Mutating a minibinder against a bacterial transcriptional repressor

A tyrosine stood out from a helix of the target, a bacterial transcriptional repressor, with leucine, valine and arginine close by. The starting design, an 87-residue minibinder, met this helix and the nearby strands and loops with a short helix, several strands and a loop of its own. All structures and binding outcomes described here came from computation, and none was measured.

Target sequence: MSIHITPKRQQILDVLKANTGTLSVANISQKLPNIDLVTIYRNLNLFVKEKLIKQVHLGAGEAQYEYQDKLHHHAVCTDCHKVIHFAAPDEKIRKLLGLSNFQVNELEVTVRGICDHSE

Starting binder: DDDDDPNLIKHKRQIVFTFKDKNGNTITITITIIFFRNLKTGKYELGEFTIYIEIIDPNGNTITIYLDVFQGLSDKQKDRVIELALQ

In silico complex, binder last:
């Protein structure tokens, strides 16, 4: 473990953990008015570096963030572009990859196909 | 705790380029830079650096590319990004 989780860092993480979607810095700042904006940016960048959270790209706007949770794999419909988040047994998948001489710190699987939709 | 710094003020710069390439594709590049200026020291700190690219072909088909390069930047490169934002 390469970082120390201070009370302020835990408060920021807890806001992200309590939300099921993505949050902008503005959203986090509104929930934590006692924490300076720069502190939120510094800690979000640190958390991304340490892979505790993920930066999410939703368009030309400012970055959004989400806590890395159990539903971190993605299925993308190539027809309607719906994104489905799903859980999978990461350790079994890691073993199936057969990577020797390589420490896997993070596993993300994305599958692309067609969902069961009528649109 | 010790991460707070009330002297640091947020600035945002967004730079948009739109042009057409040889094949008639319309390319829009949006660069977003968020940085902080320390009012007492005059020093800067980079908060966010992202590149968003939208490519529209002559038939209207759209491809989007989003690049977050902040995590790969050295301190010197972060300073250069801020220099570009201040132009």
């Amino acid at each position: 473990m390469s970082i120390h989780i201070t009370p302020k860092r835990q408060q920021i993480l807890d806001v992200l953990k309590a939300n099921t979607g993505t949050l902008s810095v503005a959203n986090i700042s509104q929930k934590l008015p006692n924490i300076d904006l720069v502190t939120i940016y510094r800690n979000l960048n640190l958390f991304v570096k340490e892979k505790l959270i993920k930066q999410v790209h939703l368009g030309a706007g400012e970055a959004q963030y989400e806590y890395q949770d159990k539903l971190h794999h993605h299925a993308v419909c190539t027809d309607c572009h719906k994104v489905i988040h799903f859980a999978a047994p990461d350790e079994k998948i890691r073993k199936l990859l057969g990577l020797s001489n390589f420490q896997v710190n993070e596993l993300e699987v994305t599958v692309r196909g067609i969902c069961d939709h009528s649109e | 705790d010790d991460d707070d710094d009330p002297n640091l003020i947020k600035h945002k710069r967004q730079i948009v380029f739109t042009f057409k390439d040889k094949n008639g594709n319309t390319i829009t590049i949006t660069i977003t830079i968020i940085f902080f200026r320390n009012l007492k020291t005059g020093k800067y700190e980079l908060g966010e650096f992202t590149i968003y690219i939208e490519i529209i072909d002559p038939n209207g088909n759209t491809i989007t590319i989003y690049l977050d390069v902040f995590q790969g930047l050295s301190d010197k490169q972060k300073d250069r990004v801020i220099e570009l934002a201040l132009q």

Every mutation was in the binder. Each mutant was built from and compared with the parent, meaning the best design at that point.

Mutant 1. D4→E + D68→Q + F70→Y was predicted to be tolerated, with no real change. In the binder's helix, E4 kept the salt bridge to target K8 but lost the hydrogen bonds to target T39. Strand residue Q68 added a hydrogen bond to target Q55 and touched target E106, while loop residue Y70 lay against target N45 as phenylalanine had. Gains and losses may have cancelled, and the parent stayed.

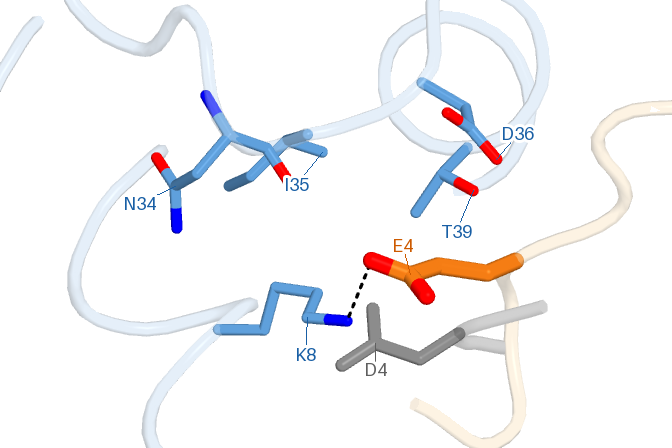
D4→E near target K8, D36 and T39, with the old side chain gray, the new one orange and target residues blue. Dashes in these pictures mark polar contacts in a single prediction; a bond that most other predictions lack is treated as absent in the text.

Mutant 2. F36→M was computed to be unfavorable. On the binder's second strand, F36 had rested against L37, V38 and Y41 of the target helix. With methionine, no reliable binding arrangement emerged. A flexible chain probably filled this hydrophobic patch less well than a broad, rigid ring.

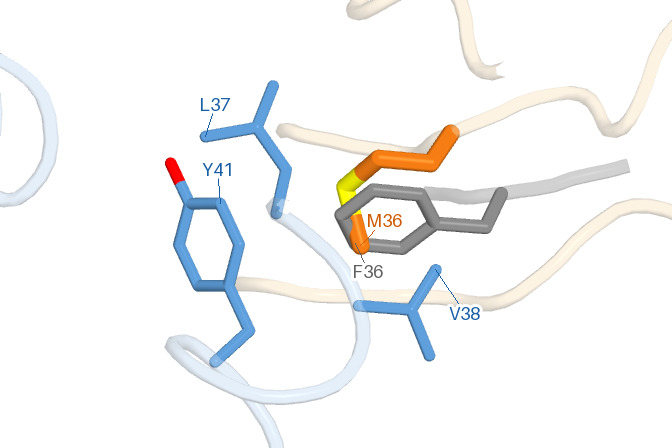
F36→M beside target L37, V38 and Y41.

Mutant 3. The pair F36→Y + Q71→D was predicted to be damaging. Tyrosine brought a hydroxyl to the hydrophobic patch. Aspartate shortened and charged a loop residue that had hydrogen-bonded to the backbone of target N45 and touched target V48 and K49. The complex could not be modelled with confidence, and either mutation could have been responsible.

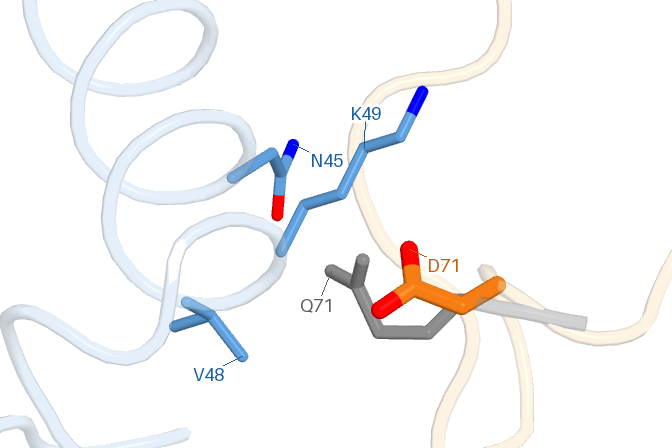
Q71→D overlaid on the parent's pose, with target N45, V48 and K49.

Mutant 4. D5→R + Q71→D was computed to be unfavorable. The backbone of binder D5 had hydrogen-bonded to target D36, and although arginine might seem suited to that acidic neighbor, no dependable pose resulted. Sharing Q71→D with mutant 3 cast suspicion on the aspartate, which cannot donate a side-chain hydrogen bond as glutamine can, but it was not tested alone.

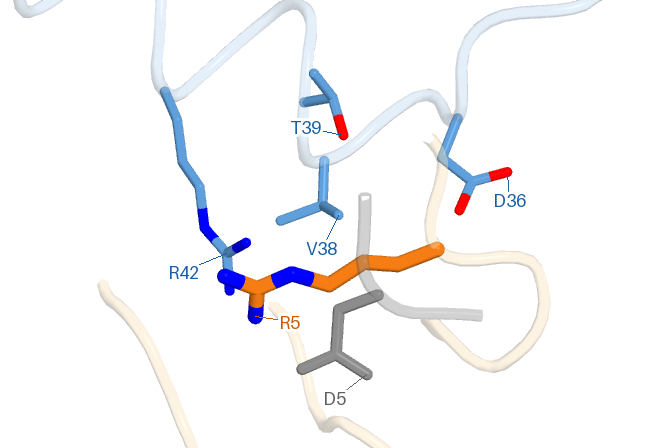
D5→R overlaid on the parent's pose, among target D36, V38, T39 and R42.

Mutant 5. For Y52→H + Y66→M, the predicted effect was damaging. These tyrosines, on the binder's third and fourth strands, had covered a target loop, Y52 at G59 and A60 and Y66 at H57. Replacing both left the binder's placement uncertain. Lost ring surface was a possible cause, though the two positions could not be separated.

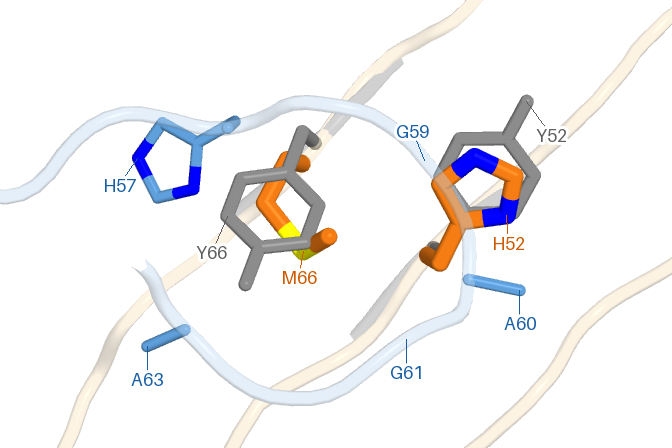
Y52→H and Y66→M along the target loop containing H57, G59 and A60.

Mutant 6. G47→M + F70→Y was predicted to be advantageous and became the parent. Third-strand G47 had offered only a backbone hydrogen bond to target N45. Methionine kept it and laid a side chain against target Y41 and R42, while binder K10 gained contact and a hydrogen bond with that same tyrosine. Y70 stayed against target N45. Filling the space beside the target helix seemed the likelier source of the gain, although M47 was not isolated.

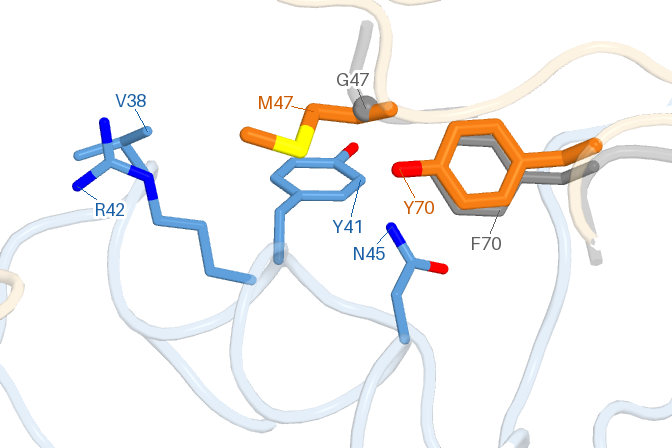
G47→M and F70→Y with target V38, Y41, R42 and N45.

Mutant 7. P6→K + L39→Q was computed to be favorable, and both were carried forward. Helix position 6 only grazed target D36 before and after, and loop position 39 had no lasting target contact. The binder shifted, with its D4 giving up contacts to target D36 and T39 and its D5 engaging target V38 and T39. The mutated residues' own contacts did not explain the gain.

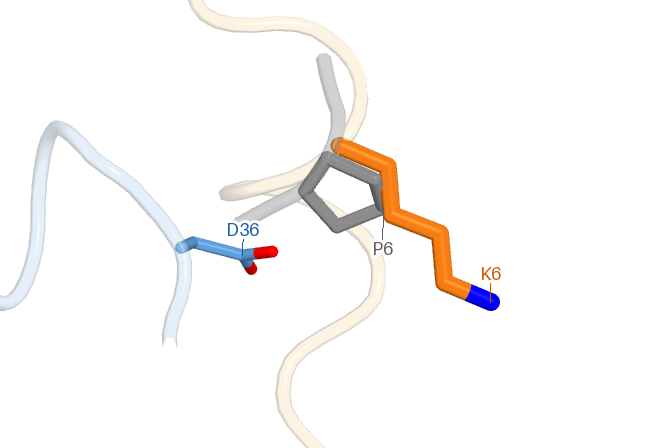
P6→K near target D36.

Mutant 8. E45→Q + Y70→W was predicted to be damaging. Third-strand E45 had formed a salt bridge with target R42, which glutamine reduced to a hydrogen bond. The larger W70 still met only target N45, and binder Y66 gained a hydrogen bond to target Q55. Losing the charge pair was a plausible cause, though tryptophan may have contributed.

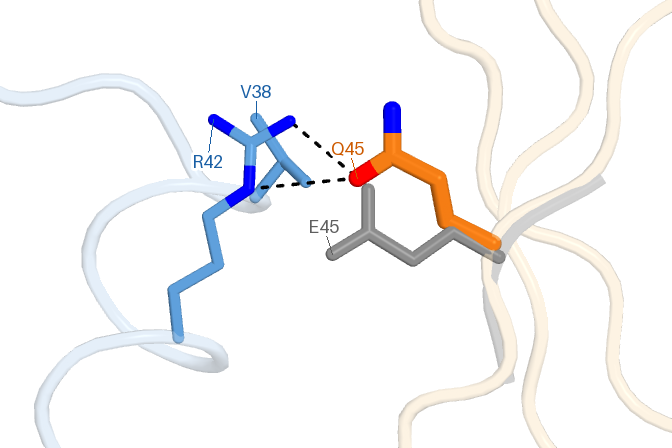
E45→Q beside target V38 and R42.

Mutant 9. An unfavorable result was computed for K10→Y + Y52→H. First-strand K10 had lain along target L37 and Y41, hydrogen-bonding to Y41 and pairing with target E62. Tyrosine kept the nonpolar contacts but offered only a hydrogen bond to E62. H52 still covered target G59 and A60, while binder E48 lost its hydrogen bond to the backbone of target A63. Lysine's combination of a long chain and a charge may have mattered, but Y52→H had also appeared in unfavorable mutant 5.

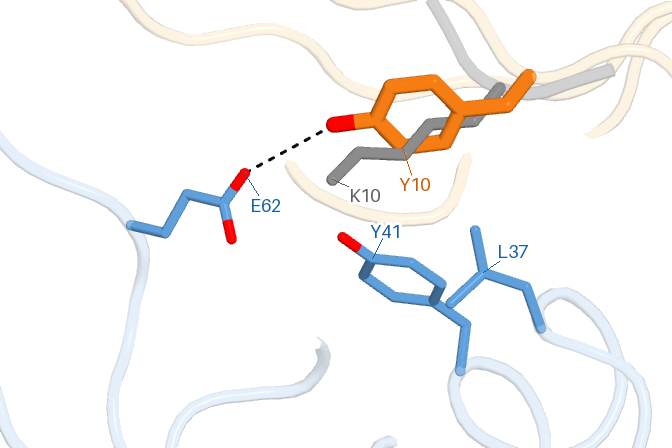
K10→Y among target L37, Y41 and E62.

Mutant 10. F36→L + Y52→L + D68→R was predicted to be severely damaging. It removed the rings facing the target's hydrophobic patch and its G59 and A60, and reversed the charge of a residue then touching target H57. No credible pose remained. The result fitted a need for aromatic surface, without showing which mutation cost most.

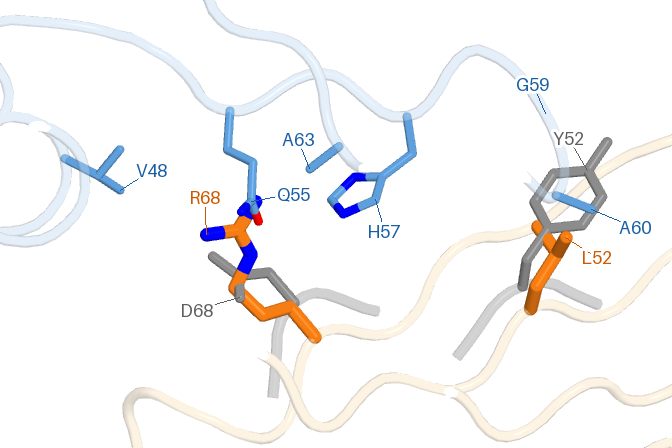
Y52→L and D68→R overlaid on the parent's pose, near target Q55, H57, G59 and A60.

Mutant 11. L8→I was predicted to be tolerated. Both isomers touched target V38 from the binder's first strand, suggesting that this contact was not sensitive to where the side chain branched. With nothing gained, the parent kept leucine.

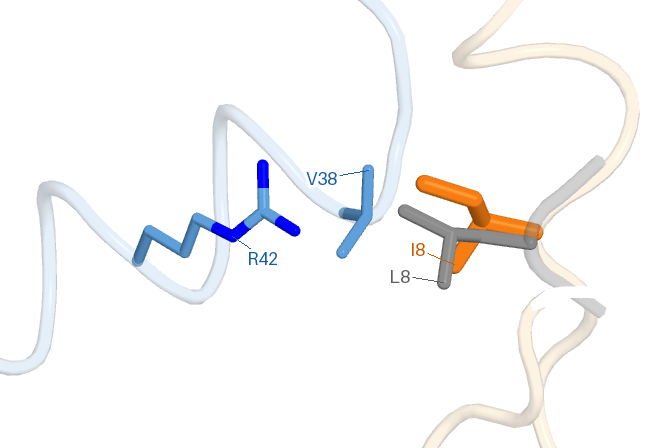
L8→I near target V38 and R42, with the parent overlaid on the mutant's pose.

Mutant 12. K12→I + D68→E + Q71→A was computed to be unfavorable. On the first strand, I12 still touched target E62 but could not form lysine's salt bridge. E68 left target H57 and only brushed target Q55, N105 and E106. A71 lost glutamine's contacts with target N45, V48 and K49. Every mutation removed something, so the cost could not be assigned.

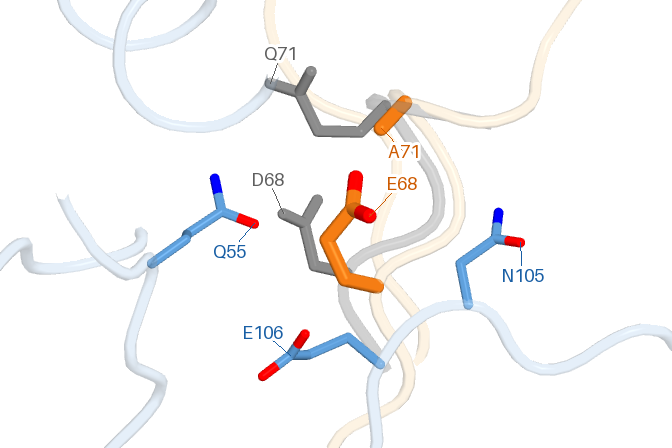
D68→E and Q71→A near target Q55, N105 and E106, with the parent overlaid on the mutant's pose.

Mutant 13. On its own, F36→I was predicted to be damaging. Isoleucine still reached target L37, V38 and Y41, but the binder shifted, and its D5 lost contacts with target V38, T39 and R42. New contacts from binder L8 and M47 did not compensate. Together with mutant 2, this suggested that the patch needed phenylalanine's shape as well as its hydrophobicity.

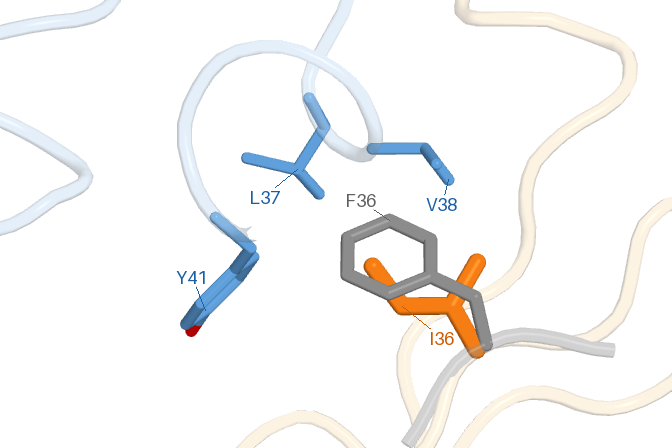
F36→I against target L37, V38 and Y41, with the parent overlaid on the mutant's pose.

Mutant 14. I34→V + Y52→S was computed to be unfavorable. Second-strand I34 had spanned target Y41 and E62, whereas valine reached only Y41. S52 no longer held the target loop. The pose moved, and binder K10 and K12 both lost their salt bridges to target E62. The larger side chains had probably helped keep that loop and the binder in register.

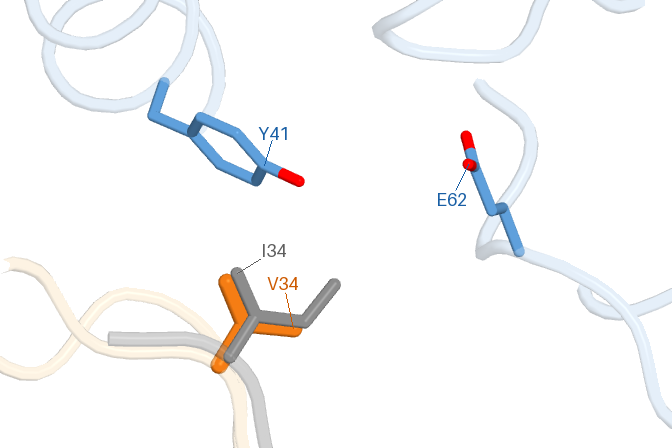
I34→V beside target Y41 and E62.

Mutant 15. Y66→S was predicted to be advantageous and gave the next parent. Serine kept the contact with target H57, and binder Y52 now reached that histidine too. The fourth strand may have settled more closely against the target with a small residue here. Methionine, tried only alongside Y52→H in mutant 5, would have freed less room.

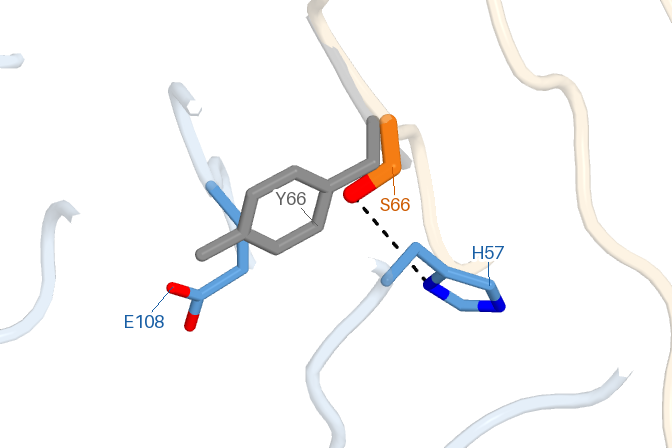
Y66→S near target H57 and E108, with the parent overlaid on the mutant's pose.

Mutant 16. K12→F was predicted to be tolerated and was not retained. Phenylalanine lay against target E62 without the salt bridge, so that charge pair appeared dispensable, perhaps because binder K10 could also pair with E62. This made positions 68 and 71 the likelier sources of the loss in mutant 12.

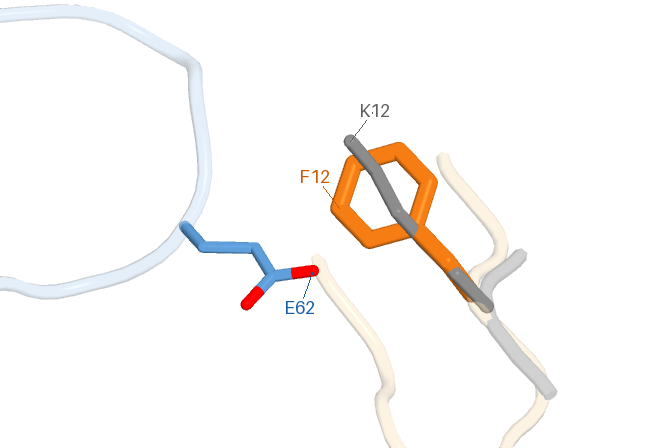
K12→F beside target E62.

Mutant 17. D5→T + L8→M + D68→N was computed to be favorable, and all three entered the parent. T5 replaced a like-charge encounter with target D36 by a hydrogen bond, but gave up bonds to target T39 and R42. M8 kept the contact with target V38. N68 added a hydrogen bond to target Q55, as glutamine had done in mutant 1 without an overall gain. No single mutation could be credited from this comparison.

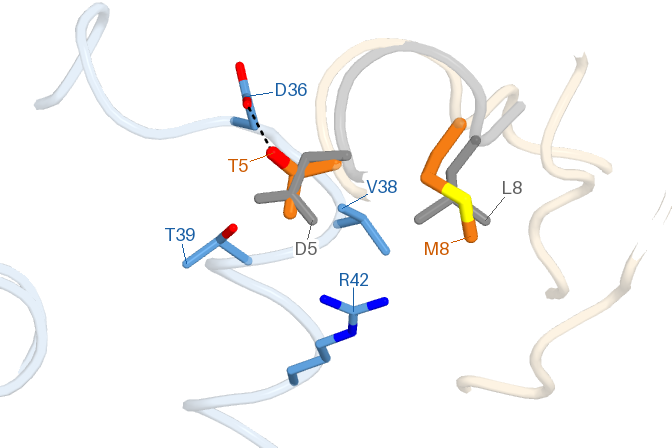
D5→T and L8→M with target D36, V38, T39 and R42.

Mutant 18. The reversion T5→D was computed to be neutral, leaving the parent unchanged. Aspartate regained the hydrogen bond to target T39 and the salt bridge to target R42, but again placed a negative charge near target D36. These effects seemed to balance, pointing to M8, N68 or both as the source of the preceding gain.

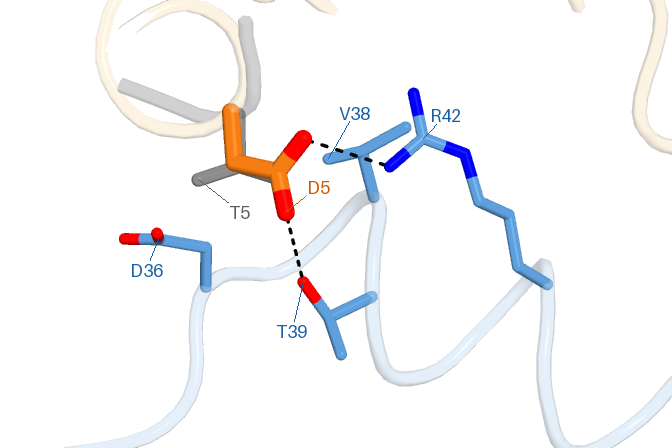
T5→D among target D36, V38, T39 and R42.

Mutant 19. T5→D + Y44→E was predicted to be tolerated. D5 made the same trade as in mutant 18, and third-strand position 44 had no persistent target contact as either tyrosine or glutamate. Neither mutation was kept.

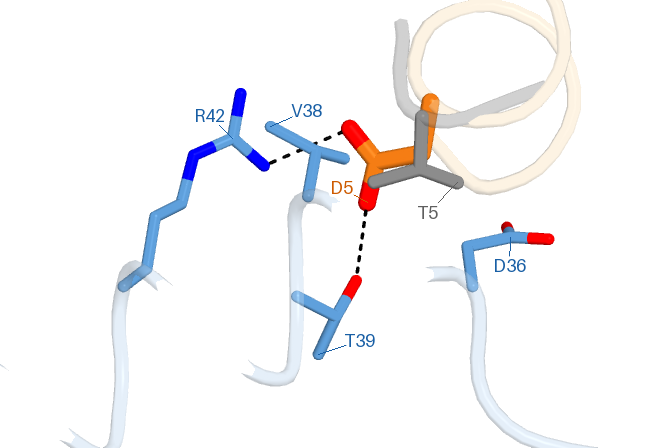
T5→D shown with target D36, V38, T39 and R42.

The best design was mutant 17, which carried D5→T + P6→K + L8→M + L39→Q + G47→M + Y66→S + D68→N + F70→Y. It was predicted to bind far better than the starting design, with a confidently modelled interface.

Final binder: DDDDTKNMIKHKRQIVFTFKDKNGNTITITITIIFFRNQKTGKYELMEFTIYIEIIDPNGNTITISLNVYQGLSDKQKDRVIELALQ

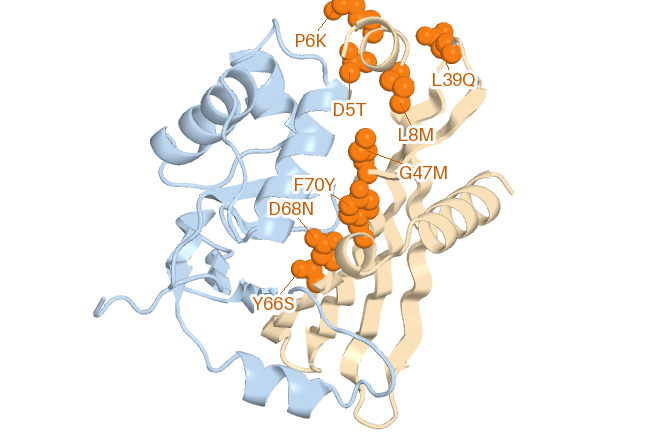
The final complex, with the target pale blue, the binder pale orange and side chains that differ from the start shown as orange spheres.

The predictions favored close hydrophobic coverage of the target helix: phenylalanine at binder position 36 against target L37, V38 and Y41, methionine at 47 against target Y41 and R42, and an aliphatic residue at 8 against target V38. Around this core, the favored designs paired binder K10 with target E62 and binder E45 with target R42, and kept binder I34 and Y52 against the target loop and Q71 near target N45, V48 and K49. Support for most of these came from combined mutations.

Along the fourth strand, the predictions favored a small residue at binder position 66 and possibly a short amide at 68, facing target Q55. In the final model, binder T62, T64 and S66 made backbone hydrogen bonds with target R112, T110 and E108, pairing strand with strand, while binder I63 and I65 touched target V111 and L97. Binder positions 5, 12 and 44 allowed some variation. The changes to avoid, by these predictions, were replacing binder F36 and, less certainly, shrinking Y52, replacing Q71, or removing the charge from K10 or E45.